The surface this binder covers runs from a helix studded with charged side chains, across an exposed strand bearing a tryptophan, to a second helix and its neighboring loop. It belongs to a glutaredoxin from Pseudonocardiaceae, and the binder is an antibody Fv.

The target sequence is: MHQVTVMTRQGCPACERAERDVARICAEVGAEWAACDVDTDPEWRAEYGDRVPVILVDGAEHGYWSVEEDRLRRALA

The starting Fv is: VH: QVQLQQSGADLVRPGASVKLSCTASGFIFTMYDIHWVKQRPEQGLEWIGRIYPGNGNTKYAPKFQDKATLTADTSSNTAYLQLSSLTSEDTAVYYCGRIHFQASWGQGTTLTVSS VL: DIVMTQSQKLMSTSVGDRVSITCKASQIIGTKLAWYQQKPGQSPKPLIYLADLRQTGVPDRFTGSGSGTDFTLTINNVQSDDLADYFCLQSYSKPLTFGAGTKLELK

Predicted structure:
Amino acid sequence: MHQVTVMTRQGCPACERAERDVARICAEVGAEWAACDVDTDPEWRAEYGDRVPVILVDGAEHGYWSVEEDRLRRALA
Amino acid sequence: QVQLQQSGADLVRPGASVKLSCTASGFIFTMYDIHWVKQRPEQGLEWIGRIYPGNGNTKYAPKFQDKATLTADTSSNTAYLQLSSLTSEDTAVYYCGRIHFQASWGQGTTLTVSS
Amino acid sequence: DIVMTQSQKLMSTSVGDRVSITCKASQIIGTKLAWYQQKPGQSPKPLIYLADLRQTGVPDRFTGSGSGTDFTLTINNVQSDDLADYFCLQSYSKPLTFGAGTKLELK
Repeated sequence: MHQVTVMTRQGCPACERAERDVARICAEVGAEWAACDVDTDPEWRAEYGDRVPVILVDGAEHGYWSVEEDRLRRALA
Repeated sequence: QVQLQQSGADLVRPGASVKLSCTASGFIFTMYDIHWVKQRPEQGLEWIGRIYPGNGNTKYAPKFQDKATLTADTSSNTAYLQLSSLTSEDTAVYYCGRIHFQASWGQGTTLTVSS
Repeated sequence: DIVMTQSQKLMSTSVGDRVSITCKASQIIGTKLAWYQQKPGQSPKPLIYLADLRQTGVPDRFTGSGSGTDFTLTINNVQSDDLADYFCLQSYSKPLTFGAGTKLELK
């Protein structure tokens, strides 16, 4: 089963929208997901902090800023 | 199914330390925060902190910064809450949990600190 | 710390009724709000996450609503099994904080 990770930051409206979209899509397809706060890890902050939200599928970068629903669904199929 | 199985009730003396366990199954342990919560009847629920087992990162509520230590063992899918310098204020039920989706909480561990 | 206020400590209802339980945050938290049910001697049971999304297996008579600072858990067609303590949790800012709870009982 695939896992989606949303790299997020506190106080980020785009991150909140991405989390809601990921939550809905993952519930519909039966995939696992989690949100990770980039500001709790220096490596995450360096890698993702300028581009949140970043969407990872199975640890690999899938997209950023927003969720492309059809593309994400295909990756989780 | 997502499950969190906690260690059994414990009775300890003031000044001692205790290590409570929380064993996960039904999900990838390294990919989710494990949260710890303290519950007392008159004080309600208090968040202690969380650990991300994938890299061991922790965050604590300021109130618990000098009381609690969170660790995780990825080989056994087990998270631990260590409480030090126990006093009667530490008598409570302690829960481990995964929040958001699929949220799940353990059954709780009752800790009694008594002389 | 963000204070979560549930102004109603106790609510009496009848089977079949519609009940609304409120939770107010001391600052804007977006939709980072969850609802839990707890019965005596049991661990908290997750009901709602992200303000309005149901956890797996939660009946659709439980609905969450709200954003910002004001949130509501609505229970339609209350069943005797719904008699419990209900509390909210914010996950917008650490430390995570809980409401004090609203106890739902039968008339």

Heavy and light chain residues carry the prefixes H: and L:, while target residues have none. Numbering is sequential along each chain and follows no antibody scheme. Every structure and outcome here comes from computation, and none has been observed experimentally.

At the start, the light chain meets the first helix at E19 and R20. The heavy chain lies along the strand from E32 to C36 and reaches T40, D41 and W44. This design is the current lead until a variant surpasses it.

L:K32->R/L:L50->E is strongly disfavored by the calculation. In the lead, the CDR-L1 lysine forms a salt bridge with E19, while the CDR-L2 leucine rests against R20 and W33 and hydrogen bonds to R20 through its backbone. The variant has no reliable pose. Arginine keeps the charge, whereas glutamate puts an acid where a nonpolar group met tryptophan, but either edit could be responsible.

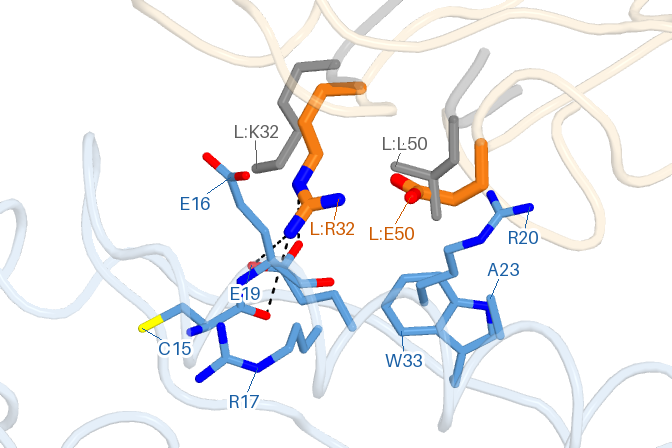
L:L50->E and L:K32->R near E19, R20 and W33, with old side chains in gray, new ones in orange and target residues in blue. Throughout, dashed lines are the polar contacts of just the one model drawn; only those that persist from model to model count as bonds in the text.

With H:F101->V/L:T31->Y, the modelled interface improves greatly. Valine in CDR-H3 packs on W33 as phenylalanine did, with less bulk. In CDR-L1, threonine only grazed E16 and R20, but tyrosine reaches far enough to lie against R20, whose long, flat-tipped side chain suits an aromatic partner. L:L50 gives up its own packing on R20, H:H100 gains a hydrogen bond to E19, and L:L53 settles on A23. The credit cannot be divided, and both edits enter the current lead.

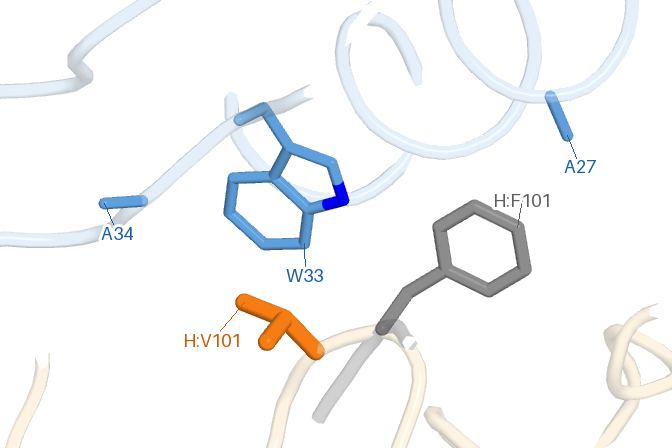
H:F101->V with A27, W33 and A34.

The calculation comes down heavily against L:L53->P/L:Y92->L. The CDR-L2 leucine had been packing on A23, and the CDR-L3 tyrosine had a backbone hydrogen bond to Q10. No dependable pose remains. Proline restricts the backbone and may distort a loop that serves the helix, though losing the tyrosine ring could matter too.

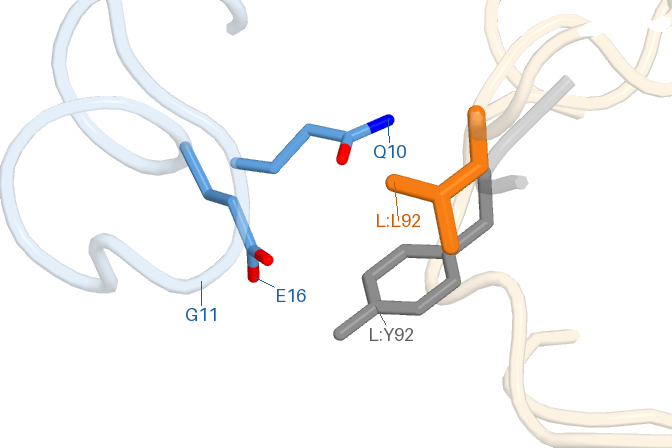
L:Y92->L beside Q10, G11 and E16.

H:R50->I/H:N57->P makes the modelled interface deteriorate sharply. Both positions lie in CDR-H2, where the arginine brushed T40 and the asparagine hydrogen bonded to its backbone. Isoleucine finds no stable contact, and proline packs against T40 and D41 but cannot donate a hydrogen bond. L:Y92 gains packing on Q10 and L:K94 a salt bridge with D37, yet the links from H:Y32 to Q3, H:H100 to E19 and L:L53 to A23 disappear. Nonpolar contact seems a poor trade at this polar edge.

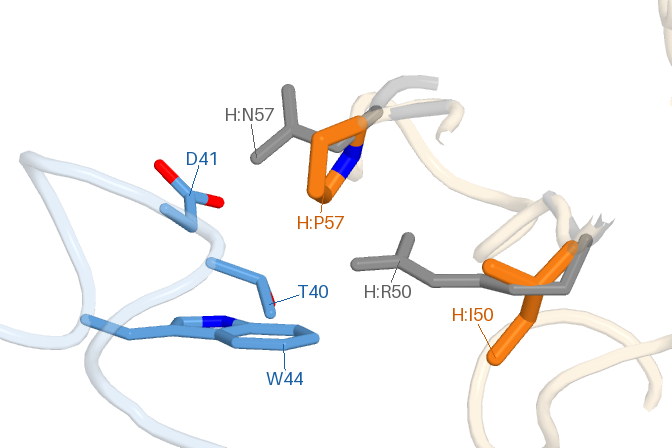
H:N57->P and H:R50->I near T40, D41 and W44, with the old binder laid onto the new pose.

H:Y32->L/H:Q102->L is disfavored. The CDR-H1 tyrosine hydrogen bonded to Q3, E32 and the backbone of W33, and packed on W33 and A34. Leucine holds none of this. At H:102 in CDR-H3, leucine does reach W33, where glutamine had only skimmed A27. The pose shifts, bringing H:F27 onto E32 and H:I28 to Q3 and D58, while H:H100 leaves E19 and L:L53 leaves A23. The new contacts apparently fail to repay those lost.

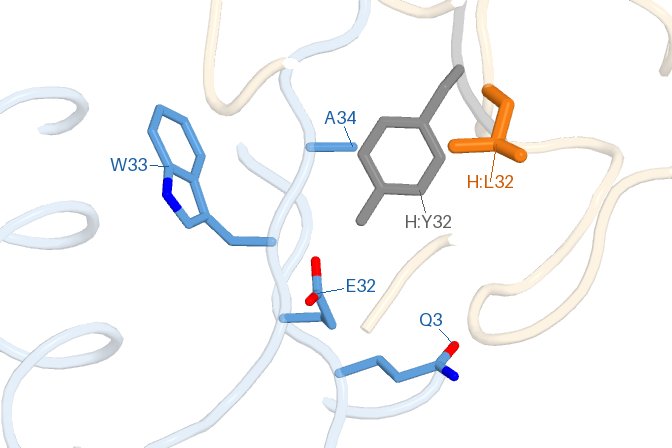
H:Y32->L with Q3, E32, W33 and A34.

After the single edit L:S93->L, the modelled interface deteriorates by a wide margin. This CDR-L3 position makes only glancing contact with Q10, whether it holds serine or leucine, so the contacts do not explain the drop.

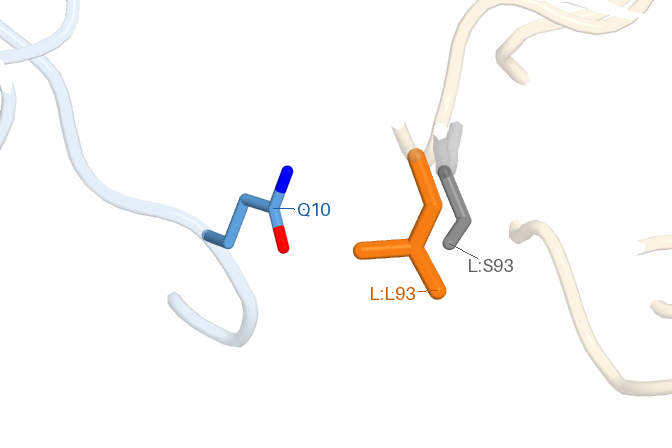
L:S93->L next to Q10.

H:N57->S/H:H100->Y is also strongly disfavored. The edits replace the asparagine that bonds to the T40 backbone and the CDR-H3 histidine that bonds to E19, and the Fv can no longer be placed with confidence. Both new residues can hydrogen bond, but serine is shorter and tyrosine longer than what each replaces, so their reach may be unsuitable.

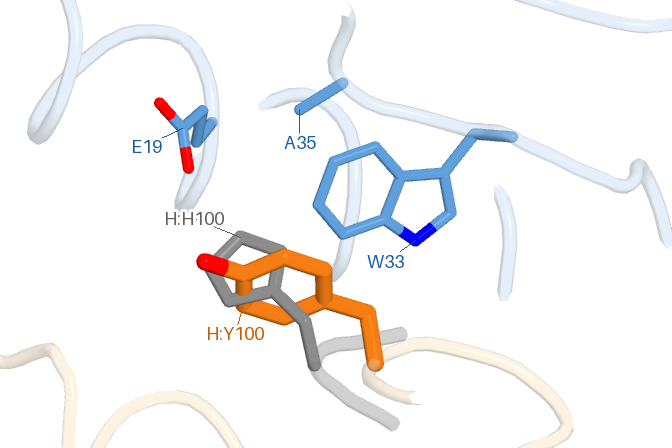
H:H100->Y with E19, W33 and A35.

For H:M31->Q/H:H100->F, the modelled interface deteriorates severely. The CDR-H1 methionine had only fleeting contact with Q3, T5 and A34, and phenylalanine has no polar group to take over the histidine's bond to E19. Again no trustworthy pose emerges. The two large aromatics tried at H:100 suggest that histidine fits better, although neither was tested alone.

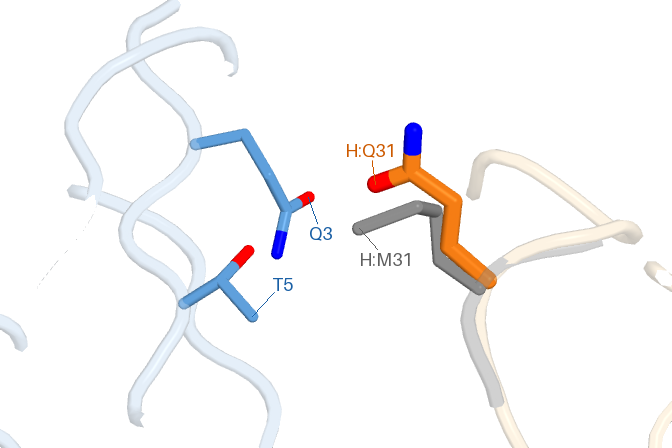
H:M31->Q near Q3 and T5, with the variant laid onto the earlier design's pose.

L:D52->E is disfavored by the calculation. The CDR-L2 salt bridge with R20 survives, but the backbone hydrogen bond from L:L50 to that same arginine is lost. Glutamate is one methylene longer, and plausibly holds R20 where it cannot satisfy both partners. Keeping a charge does not guarantee keeping the geometry around it.

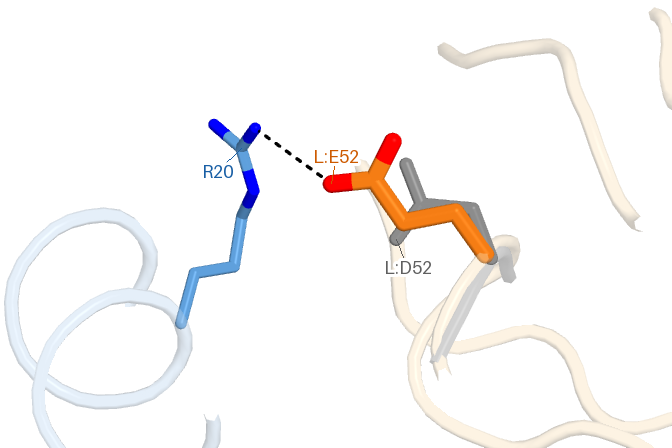
L:D52->E facing R20.

H:V101->M brings a large deterioration in the modelled interface. Valine packed on W33, whereas methionine leaves the complex without a credible pose. Size alone is an unlikely cause, since phenylalanine also packed here in the starting design. A long, flexible chain may simply seat less well on the tryptophan than a compact branch or a rigid ring.

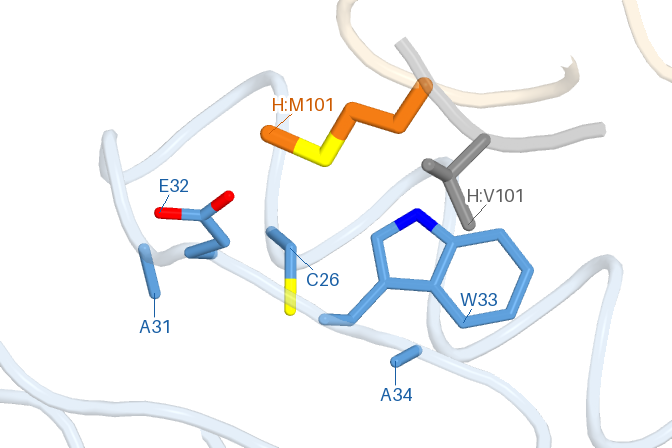
H:V101->M among C26, A31, E32, W33 and A34.

The calculation disfavors H:Y32->F/H:N57->S. Phenylalanine keeps a ring against W33 and A34 and also packs on E32, but without the hydroxyl it makes none of the tyrosine's hydrogen bonds. Serine stays near T40 and loses the bond to its backbone. Both edits remove polar contacts, and either or both could account for the decline.

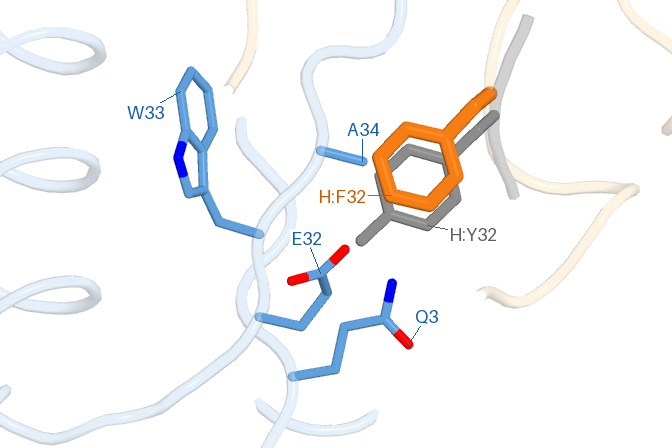
H:Y32->F against Q3, E32, W33 and A34.

With L:K32->L, the modelled interface deteriorates steeply. In the current lead this lysine only brushes E16 and E19, yet replacing it leaves the pose unresolved. Charge acts at a distance, so lysine probably complements these glutamates in a way leucine cannot. The earlier arginine variant kept the charge, but its second edit prevents a clean comparison.

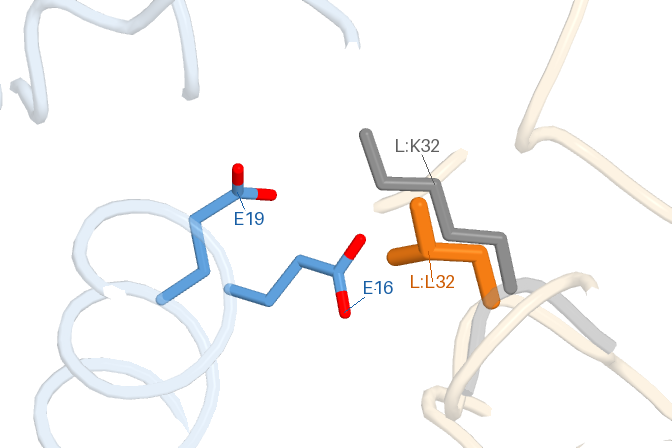
L:K32->L near E16 and E19.

H:Y32->N is favored by the calculation. Asparagine gives up the tyrosine's contacts with E32, W33 and A34 and keeps the hydrogen bond to Q3. Meanwhile, the backbone of H:M31 gains a bond to Q3, and H:Y52 packs on C36. A smaller polar residue may let the heavy chain sit more comfortably along the strands. This fits the leucine and phenylalanine variants, whose side chains could not bond to Q3, and it shows that a residue rich in contacts can still be bettered. The edit joins the current lead.

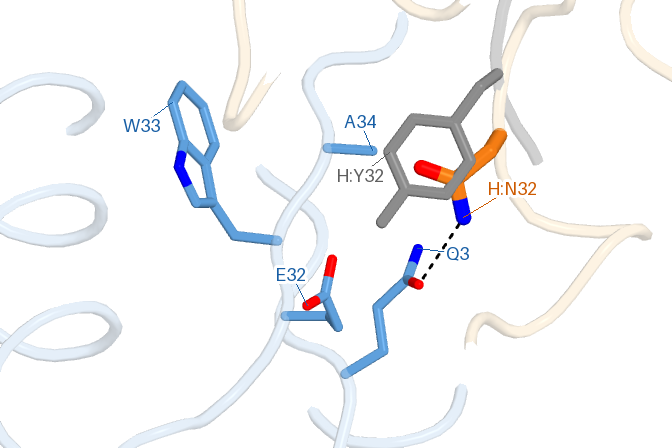
H:Y32->N with Q3, E32, W33 and A34.

Under H:I28->V/H:Q102->D, the modelled interface deteriorates. Position H:28 in CDR-H1 stays at the fringe of Q3 with either side chain. The glutamine lightly touched A31, E32 and W33, while aspartate keeps no lasting contact. A shorter, negatively charged group near E32 is a plausible liability, though the pair does not isolate it.

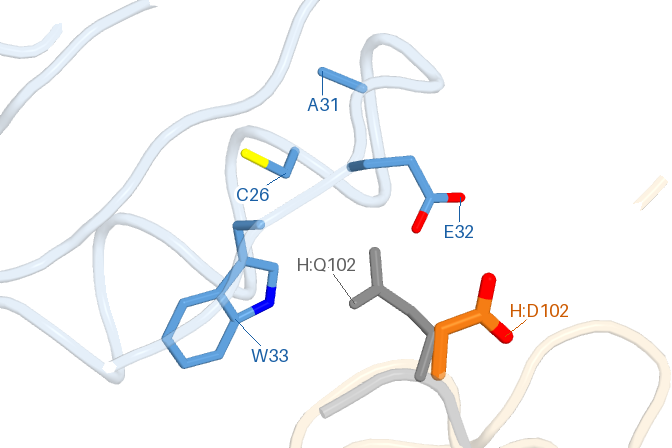
H:Q102->D near C26, A31, E32 and W33.

H:N32->L/L:G30->H is heavily disfavored. Leucine cannot make the asparagine's hydrogen bond to Q3, and histidine adds bulk to CDR-L1 where glycine sat at the edge of E16. The prediction settles on no convincing pose. The result agrees with a preference for a polar residue at H:32, but replacing a flexible glycine may carry its own cost.

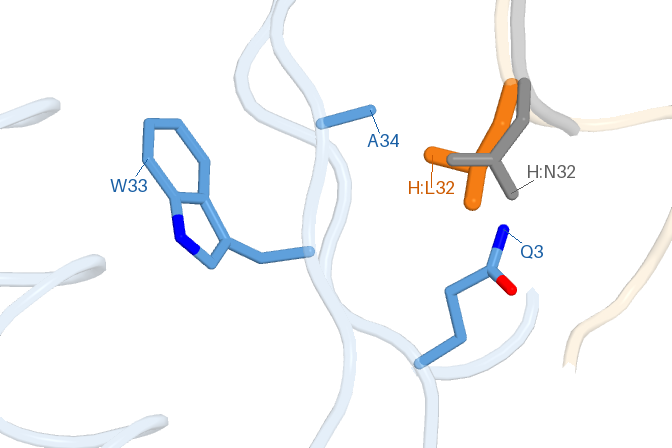
H:N32->L beside Q3, W33 and A34.

H:G26->Y/L:S93->L leaves the modelled interface essentially unchanged. The CDR-H1 position hardly meets M1 before or after, and the CDR-L3 position remains marginal to Q10. The same leucine edit was very costly alone on an earlier lead, so its effect seems to depend on context in a way the contacts do not reveal. Neither edit is kept.

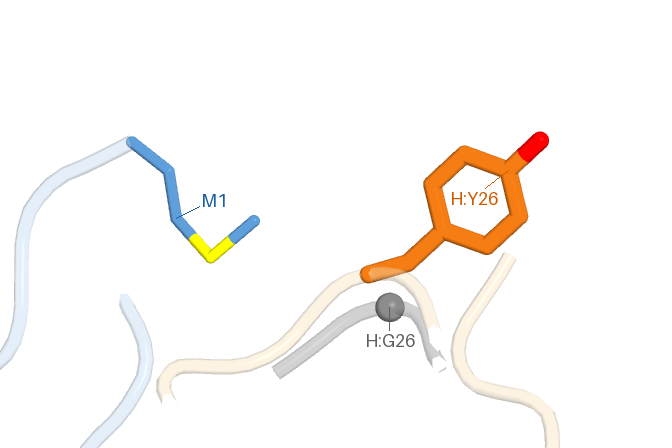
H:G26->Y next to M1.

With L:L53->F/L:K94->R, the modelled interface improves. Leucine packed only on A23, whereas the broader phenylalanine ring also covers R20 and R24, a turn of helix flanked by long side chains. In CDR-L3, lysine had no persistent partner, and arginine forms a salt bridge with D37. The heavy chain gains as well, with H:R50 hydrogen bonding to T40, H:K59 packing on T40 and H:Q102 packing on E32. Each edit adds a sensible contact, neither is tested separately, and both are kept.

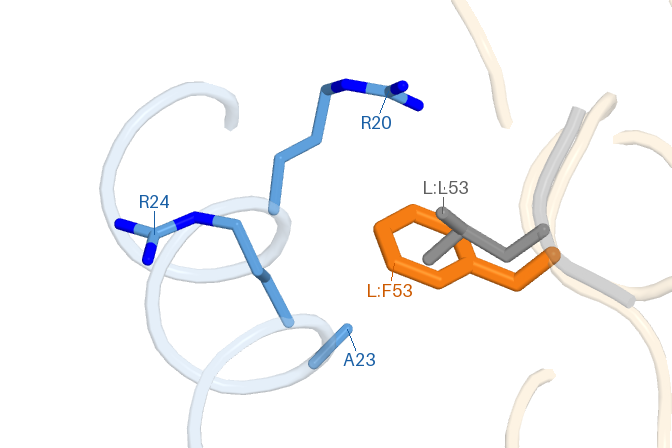
L:L53->F with R20, A23 and R24.

That variant is the best design overall. It carries H:Y32->N/H:F101->V/L:T31->Y/L:L53->F/L:K94->R, has a confidently predicted interface, and is strongly favored over the start by the calculation.

Its sequence is: VH: QVQLQQSGADLVRPGASVKLSCTASGFIFTMNDIHWVKQRPEQGLEWIGRIYPGNGNTKYAPKFQDKATLTADTSSNTAYLQLSSLTSEDTAVYYCGRIHVQASWGQGTTLTVSS VL: DIVMTQSQKLMSTSVGDRVSITCKASQIIGYKLAWYQQKPGQSPKPLIYLADFRQTGVPDRFTGSGSGTDFTLTINNVQSDDLADYFCLQSYSRPLTFGAGTKLELK

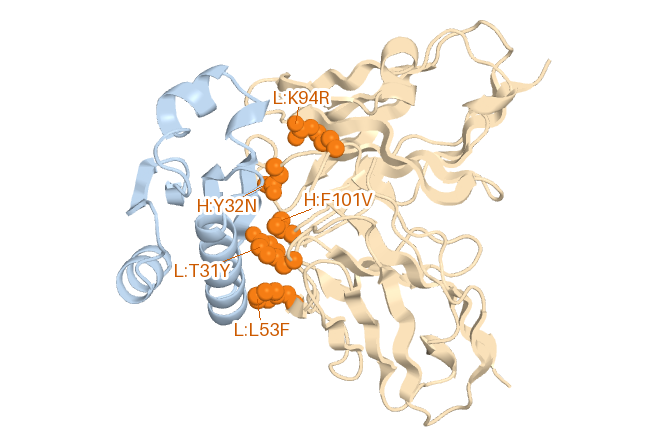
The whole final complex, with the target in pale blue, the binder in pale orange and side chains that differ from the start as orange spheres.

On this target's charged helix, the predictions favor aromatic cover combined with well-placed charges. L:Y31 packs on E16 and R20 and hydrogen bonds to E19 and the E16 backbone, while L:F53 spans R20, A23 and R24. A lysine at L:32 pairs with E19, and a short acid at L:52 pairs with R20 alongside the backbone of L:L50.

Along the strands, they favor nonpolar packing with polar contacts around it. H:V101 and L:L50 meet W33, H:Q102 packs on E32 and W33 and bonds to the W33 backbone, and H:Y52 covers C36 and W44. A small hydrogen-bonding residue at H:32 suits Q3, and arginines at H:98 and L:94 answer E32 and D37. Around T40 and D41, the preferred partners are the hydrogen bond donors H:R50, H:N55 and H:N57.

The clearest things to avoid, each disfavored as a single edit, are leucine at L:32, a longer acid at L:52 and methionine at H:101. Leucine at L:93 is a risk that depends on context. Paired edits argue more tentatively against nonpolar residues at H:32, large aromatics at H:100, an acid at H:102, proline at L:53 and any replacement of H:N57 that loses its hydrogen bond to the T40 backbone.